# Nanobody substitutions against a Pandoraea head-tail adaptor protein

Target, the head-tail adaptor protein from Pandoraea: MEAIVSPAQQRVIDASITGLRSPSDRAVARGWPRAKQVAEFICRQKALAAFDGKLKGVDRVFLGTDDPNSLSLIRSDKLVGTGQARYDGGWRTFSFECLMDPKTAKVTKFLIAMQAVPSV

Starting nanobody (VHH): QVQLVESGGGLVQAGGSLRLSCAASGRIFSNQLMGWFRQAPGKEREFVAVVSFFGDFIDYAHSVKGRFTISRDNAKNTVYLQMNSLKPEDTAVYYCAVLRFGRGGDPKYYWGQGTQVTVSS

The predicted pose of the binder on its target:
């Protein structure tokens, strides 16, 4: 069964897309799968704070990879996947769960798990 | 596959300006960073500037802050570097770069062939 965003989540996604200045950026974002729209417009906003006290110097977080299965939306209340954090000039891969309240579209919890120091 | 074509390099006198362009072909995801690196003769390639897909994250090397401006036009899959107040120290081959995350999340850089910028005194 295909995951369906809640009405509140759809409103946030639509508002976020409307706020993109370029018509071509709006078209790109409209074409994203639901999981990617949720990742970019709902979950990513809370991802940076999840690294407080866990990894020094994180200034950017990305959710998803080139793998189309790197993000999975489970009902309207959970997005799971893989992300990358930029820290002190390097990158750290992490897995995450983004828990949401479908009625408000708010992220209620953002959980991360980092692997041990990355092997090269 | 991503292919990158730089243009806009050349010879310019100190204090002058140049605008570099980099056209990218291939699939673009919002988790990609685009940017510029440079390499002077005998030196390692160094970071210059980077911009996120929607422009909500931009970063510059300290040596170019206030003089260089990066921007991005996603309709054309193109990134620009406006270089003002150029100094002889800015002489280098400038490489366009895309940072992608592979299936395991590993960062991978894809590079253009470079465009020469020469700043004479």
């Amino acid at each position: 069964m295909e995951a369906i965003v809640s009405p509140a989540q759809q409103r946030v996604i639509d508002a976020s897309i409307t706020g993109l200045r370029s018509p071509s950026d709006r078209a790109v974002a409209r074409g994203w799968p639901r999981a990617k729209q949720v990742a970019e417009f709902i979950c990513r906003q809370k991802a940076l704070a999840a690294f407080d006290g866990k990894l020094k110097g994180v200034d950017r977080v990305f959710l998803g990879t080139d793998d189309p299965n790197s993000l999975s939306l489970i009902r309207s209340d959970k997005l799971v996947g893989t992300g990358q954090a930029r820290y002190d000039g390097g990158w750290r891969t992490f897995s995450f769960e983004c828990l949401m309240d479908p009625k408000t579209a708010k992220v209620t919890k953002f959980l991360i798990a980092m692997q041990a120091v990355p092997s090269v | 596959q991503v292919q990158l074509v730089e243009s806009g390099g050349g010879l310019v006198q100190a204090g002058g300006s140049l605008r570099l362009s980099c056209a990218a072909s291939g699939r673009i995801f919002s988790n990609q960073l685009m940017g510029w690196f440079r390499q002077a003769p005998g030196k390692e390639r160094e970071f210059v500037a980077v911009v996120s897909f929607f422009g909500d994250f931009i970063d510059y090397a300290h040596s170019v802050k206030g003089r260089f401006t990066i921007s991005r036009d996603n309709a054309k899959n193109t990134v620009y570097l406006q270089m003002n107040s150029l100094k002889p120290e800015d002489t280098a081959v400038y490489y366009c770069a895309v940072l992608r995350f592979g299936r395991g999340g590993d960062p991978k850089y894809y590079w253009g062939q470079g465009t020469q910028v020469t700043v004479s005194s």

The target site spans helices carrying Asp25, Val28, Lys36, Glu40 and Arg44, and strands carrying Arg60, Phe62, Arg86 and Trp91. Loops add Leu20, Trp32 and the stretch from Gly64 to Asp67. Numbering is sequential along each chain and follows no antibody scheme.

All structures and outcomes here come from computation rather than experiment. Each design is compared with the parent sequence, meaning the best one so far, and substitutions are always in the binder.

## Serine 30 to methionine, phenylalanine 101 to isoleucine

The pair gives a predicted loss. In the parent, Ser30 in CDR1 lies against target Trp32 and hydrogen-bonds to Lys36. Phe101 in CDR3 nestles among target Phe62, Thr65, Gln84 and Trp91, with a backbone hydrogen bond to Asp66. The variant has no reliable placement, and losing either the hydroxyl or the ring could be responsible.

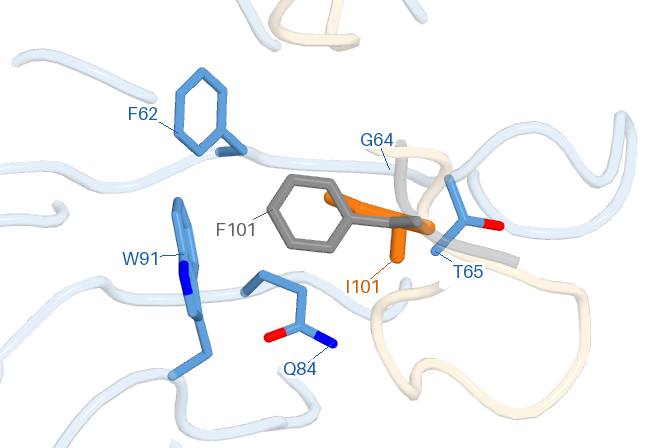
Phenylalanine 101 to isoleucine, with the old side chain gray, the new one orange, and target Phe62, Gly64, Thr65, Gln84 and Trp91 blue. Dashes in these pictures mark polar contacts in a single prediction; some don't hold up in repeat predictions, and the text doesn't count them.

## Aspartate 56 to leucine

This design is inferior by the score. Asp56 in CDR2 forms salt bridges with target Arg44 and Arg60. The new binding geometry is uncertain, but leucine cannot pair with those charges, which probably explains the result.

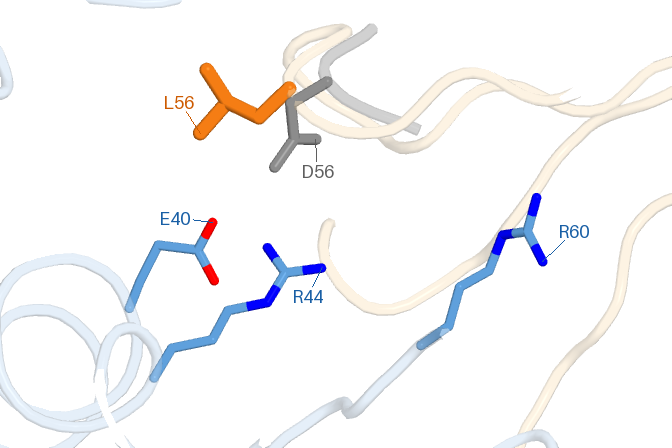
Aspartate 56 to leucine, beside target Glu40, Arg44 and Arg60.

## Proline 107 to leucine

A predicted loss follows. Pro107 in CDR3 rests against target Trp91, while the leucine variant cannot be positioned with confidence. Both side chains are nonpolar, so shape may be the issue.

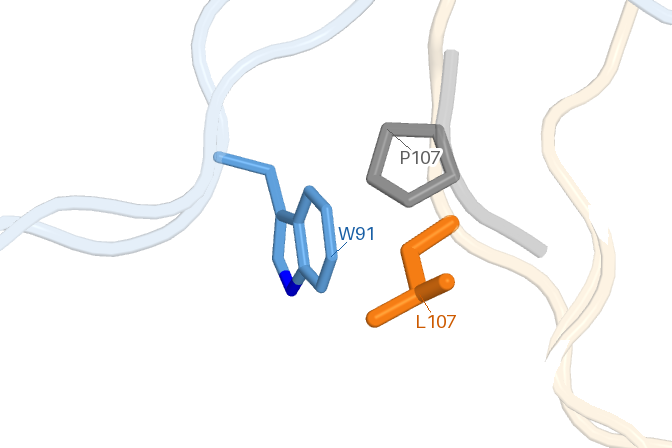
Proline 107 to leucine, beside target Trp91.

## Phenylalanine 53 to serine, glycine 102 to lysine

By the score, this combination is inferior. Phe53 in CDR2 covers target Val28, and Gly102 in CDR3 only grazes target Thr65 and Asp66. Serine would give up hydrophobic contact and lysine might crowd the loop, but no dependable structure emerges to separate these possibilities.

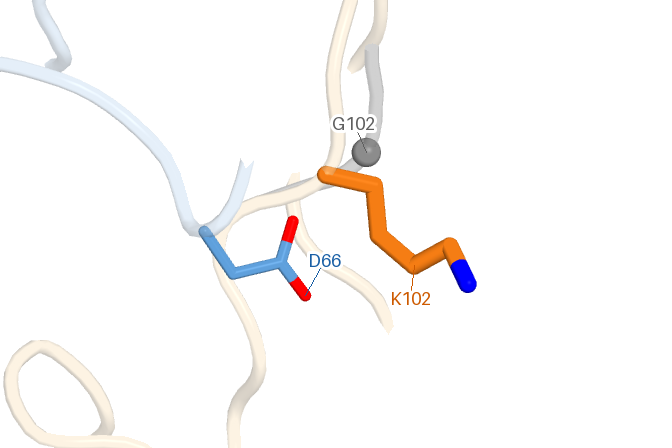
Glycine 102 to lysine, near target Asp66.

## Glycine 104 to serine

The substitution yields a predicted gain and is carried forward. Glycine and serine alike only brush target Thr93 from this CDR3 position, so the contacts do not explain the result. Serine may restrict the loop's flexibility.

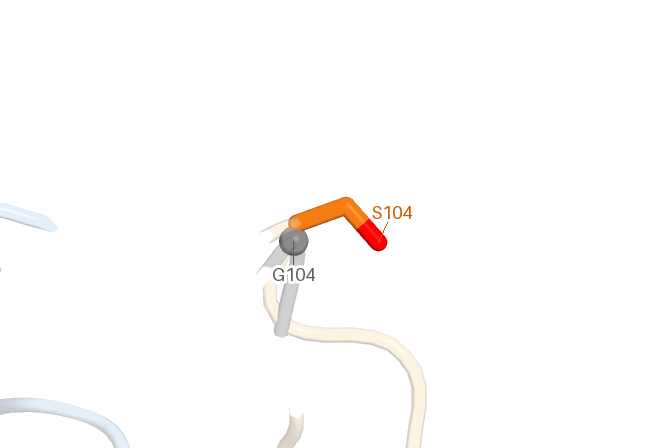
Glycine 104 to serine, with no target residue close enough to be drawn.

## Arginine 103 to serine, proline 107 to isoleucine

This design is superior by the score and becomes the parent sequence. In CDR3, Ser103 stays against target Asp67 without arginine's salt bridge, and Ile107 keeps the contact with target Trp91. Elsewhere, binder Ser30 gains a hydrogen bond to target Trp32, binder Asn31 gains one to the backbone of target Thr65, and binder Ser52 meets target Phe62. Binder Leu99 loses its contact with Trp91.

These shifts suggest that the interface resettles. Branching near the backbone may make isoleucine a better fit than leucine at 107, but neither substitution is tested alone.

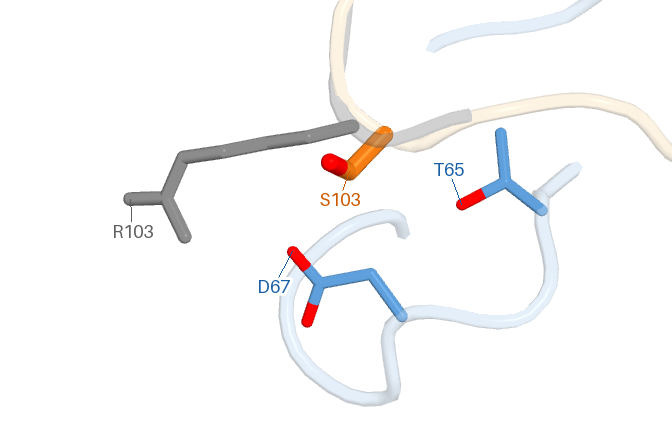
Arginine 103 to serine, near target Thr65 and Asp67.

## Isoleucine 58 to threonine, glycine 102 to threonine

Together these bring a predicted gain, and both are kept. Position 58 in CDR2 makes no lasting target contact before or after. Gly102 skims target Thr65, whereas Thr102 also lightly reaches Asp66 and Gln84. Such faint contacts explain little, and either threonine could be acting through loop shape.

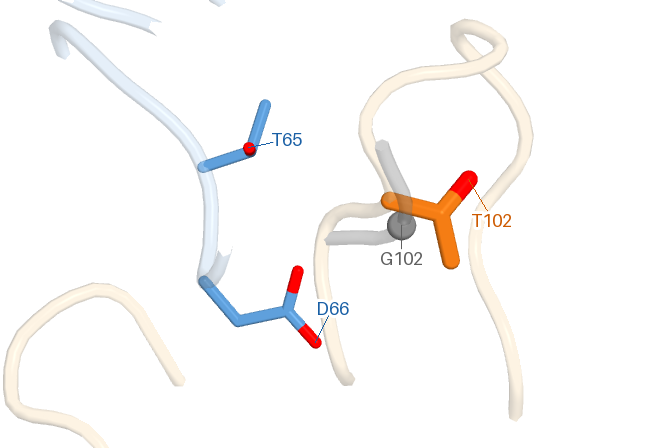
Glycine 102 to threonine, near target Thr65 and Asp66.

## Serine 52 to tryptophan, phenylalanine 57 to valine

The result is a large predicted loss. In CDR2, Ser52 adjoins target Phe62, and Phe57 lies across target Asp59, Arg60, Phe62 and Arg86. The variant finds no convincing fit. Tryptophan may be too bulky, valine too small, or both.

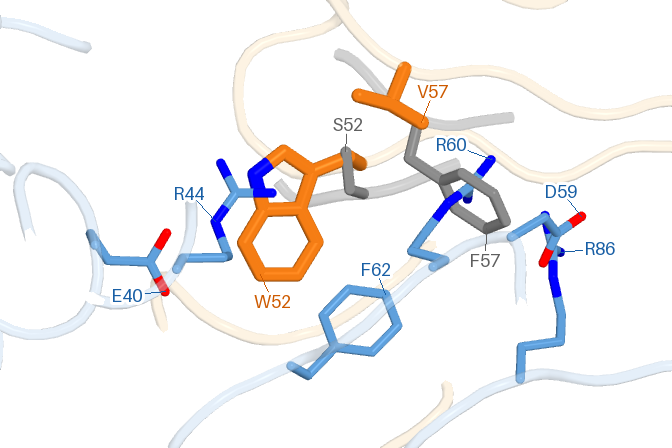
Serine 52 to tryptophan and phenylalanine 57 to valine, among target residues including Arg60, Phe62 and Arg86.

## Phenylalanine 57 to valine

Alone, this substitution is also far inferior by the score, so it suffices for a large loss without Trp52. The complex is again poorly defined. Valine probably cannot replace the broad ring that spans target Phe62 and the neighboring arginines.

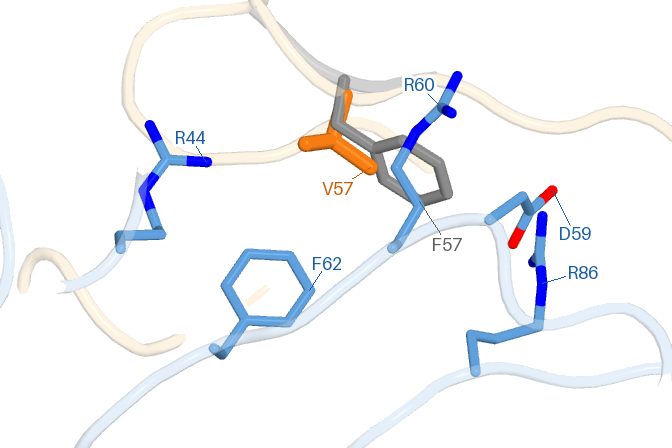
Phenylalanine 57 to valine, with target Arg44, Asp59, Arg60, Phe62 and Arg86.

## Serine 30 to glycine, phenylalanine 54 to leucine

This design shows a large predicted loss. Position 30 has only marginal contact with target Trp32 either way. Phe54 in CDR2 sits against target Leu20, Asp25 and Trp32, and leucine no longer reaches Leu20. Binder Phe57 also parts from target Asp59, although a like-charge approach between the two chains' Asp59 residues disappears too. Reduced packing is a plausible cause, but glycine may contribute.

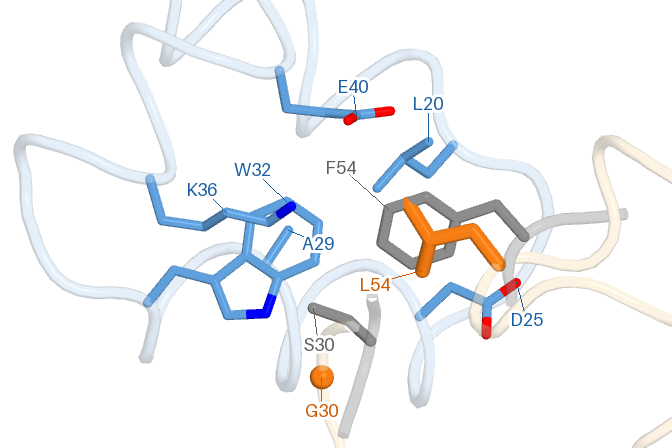
Serine 30 to glycine and phenylalanine 54 to leucine, among target residues including Leu20, Asp25 and Trp32.

## Phenylalanine 29 to leucine, phenylalanine 53 to tryptophan

The score rates this pair inferior to the parent sequence. Phe29 in CDR1 leans on target Asp66, while leucine holds no consistent contact. Trp53 trades phenylalanine's packing against target Val28 for glancing contact with Asp25 and Val28. Either loosening could matter.

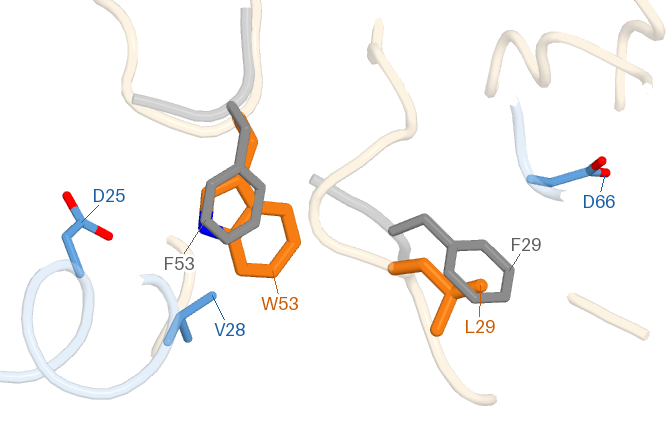
Phenylalanine 29 to leucine and phenylalanine 53 to tryptophan, with target Asp25, Val28 and Asp66.

## Phenylalanine 54 to isoleucine, phenylalanine 57 to tyrosine

A large predicted loss results, with no trustworthy model of the complex. Isoleucine may underfill the space by target Leu20 and Trp32, and tyrosine's hydroxyl may fit poorly near target Arg60 and Arg86. Their effects cannot be separated.

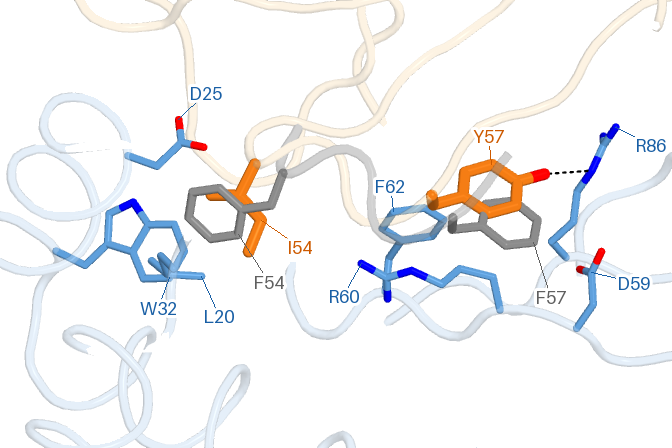
Phenylalanine 54 to isoleucine and phenylalanine 57 to tyrosine, among target residues including Leu20, Trp32, Arg60 and Phe62.

## Leucine 33 to phenylalanine

By the score, this design is far inferior. Leu33 in CDR1 fits against target Phe62 and Trp91. The variant's orientation is unresolved, but a rigid ring is probably too large for that space.

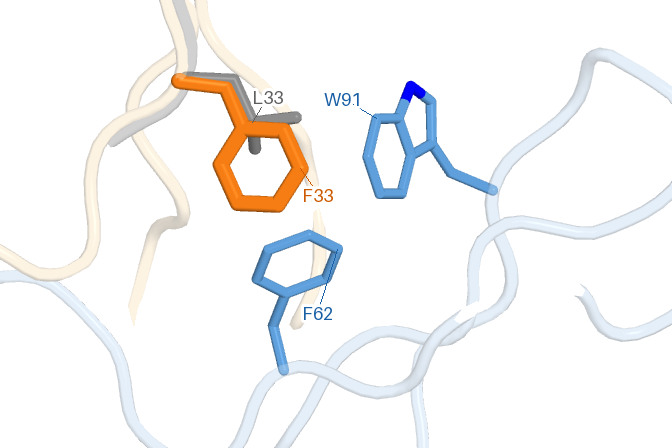
Leucine 33 to phenylalanine, laid onto the parent's pose beside target Phe62 and Trp91.

## Phenylalanine 54 to proline

Here the predicted loss is large, and the binder has no well-defined position. Proline removes the aromatic ring that meets target Leu20, Asp25 and Trp32, and may distort CDR2. The leucine and isoleucine designs are also consistent with a need for that ring.

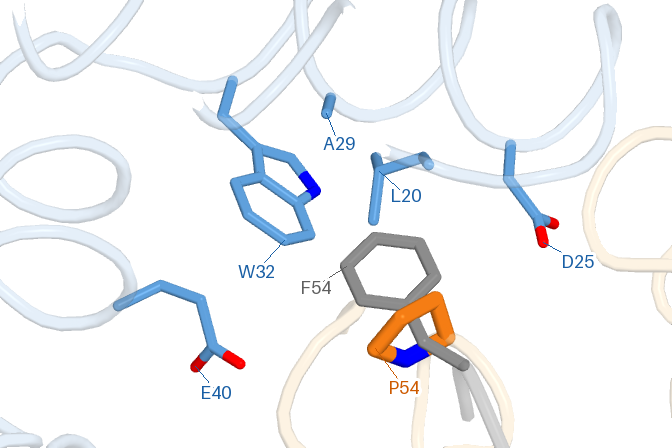
Phenylalanine 54 to proline, with target Leu20, Asp25, Ala29, Trp32 and Glu40.

## Aspartate 56 to glutamine, arginine 100 to lysine

The pair is far inferior by the score. Asp56 bridges to target Arg44 and Arg60 despite nearby Glu40, and Arg100 in CDR3 pairs with target Asp66. The new contacts cannot be read reliably. Lysine keeps its position's charge while glutamine does not, so position 56 is the likelier cause, in line with the earlier leucine result, though neither change is isolated.

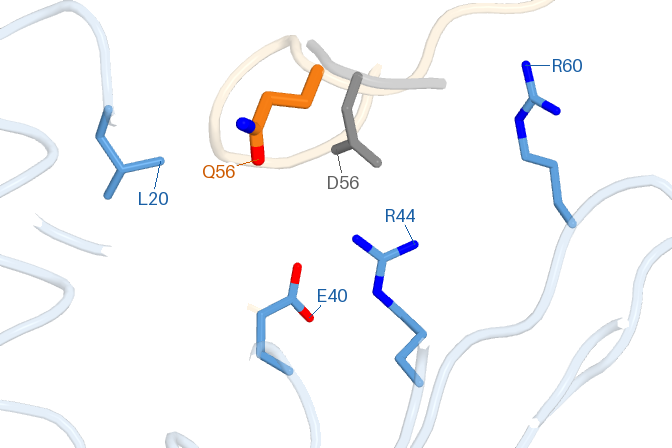
Aspartate 56 to glutamine, with target Leu20, Glu40, Arg44 and Arg60.

## The final sequence and what the predictions favor

Best design overall: QVQLVESGGGLVQAGGSLRLSCAASGRIFSNQLMGWFRQAPGKEREFVAVVSFFGDFTDYAHSVKGRFTISRDNAKNTVYLQMNSLKPEDTAVYYCAVLRFTSSGDIKYYWGQGTQVTVSS

It carries Thr58, Thr102, Ser103, Ser104 and Ile107. It is far superior to the start by the score, and its predicted interface is moderately confident.

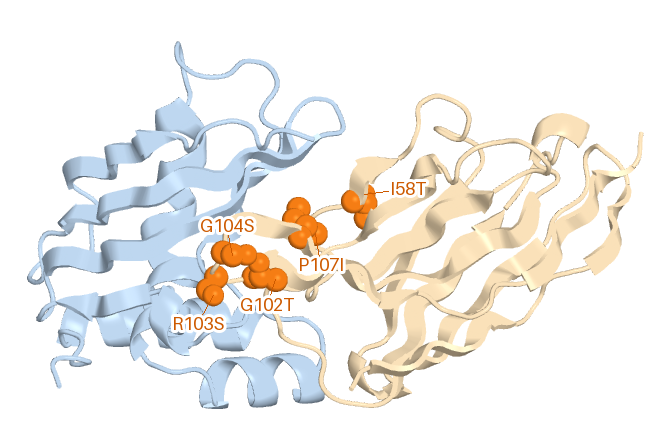
The final complex, with the target pale blue, the binder pale orange and side chains that differ from the start as orange spheres.

The predictions favor a hydrophobic core with closely matched shapes. Binder Phe53 and Phe54 cover the target patch around Leu20, Val28 and Trp32. Binder Leu33, Phe57, Leu99, Phe101 and Ile107 cover the surface around target Phe62 and Trp91. Complementary charges flank this core, with binder Asp56 facing target Arg44 and Arg60, binder Asp59 facing target Arg86, and binder Arg100 facing target Asp66.

The favored designs place small polar residues at binder positions 102 to 104 and can do without a salt bridge to target Asp67. The predictions argue against neutralizing Asp56, removing the aromatic ring at 54 or 57, enlarging Leu33 to phenylalanine, or putting leucine at 107.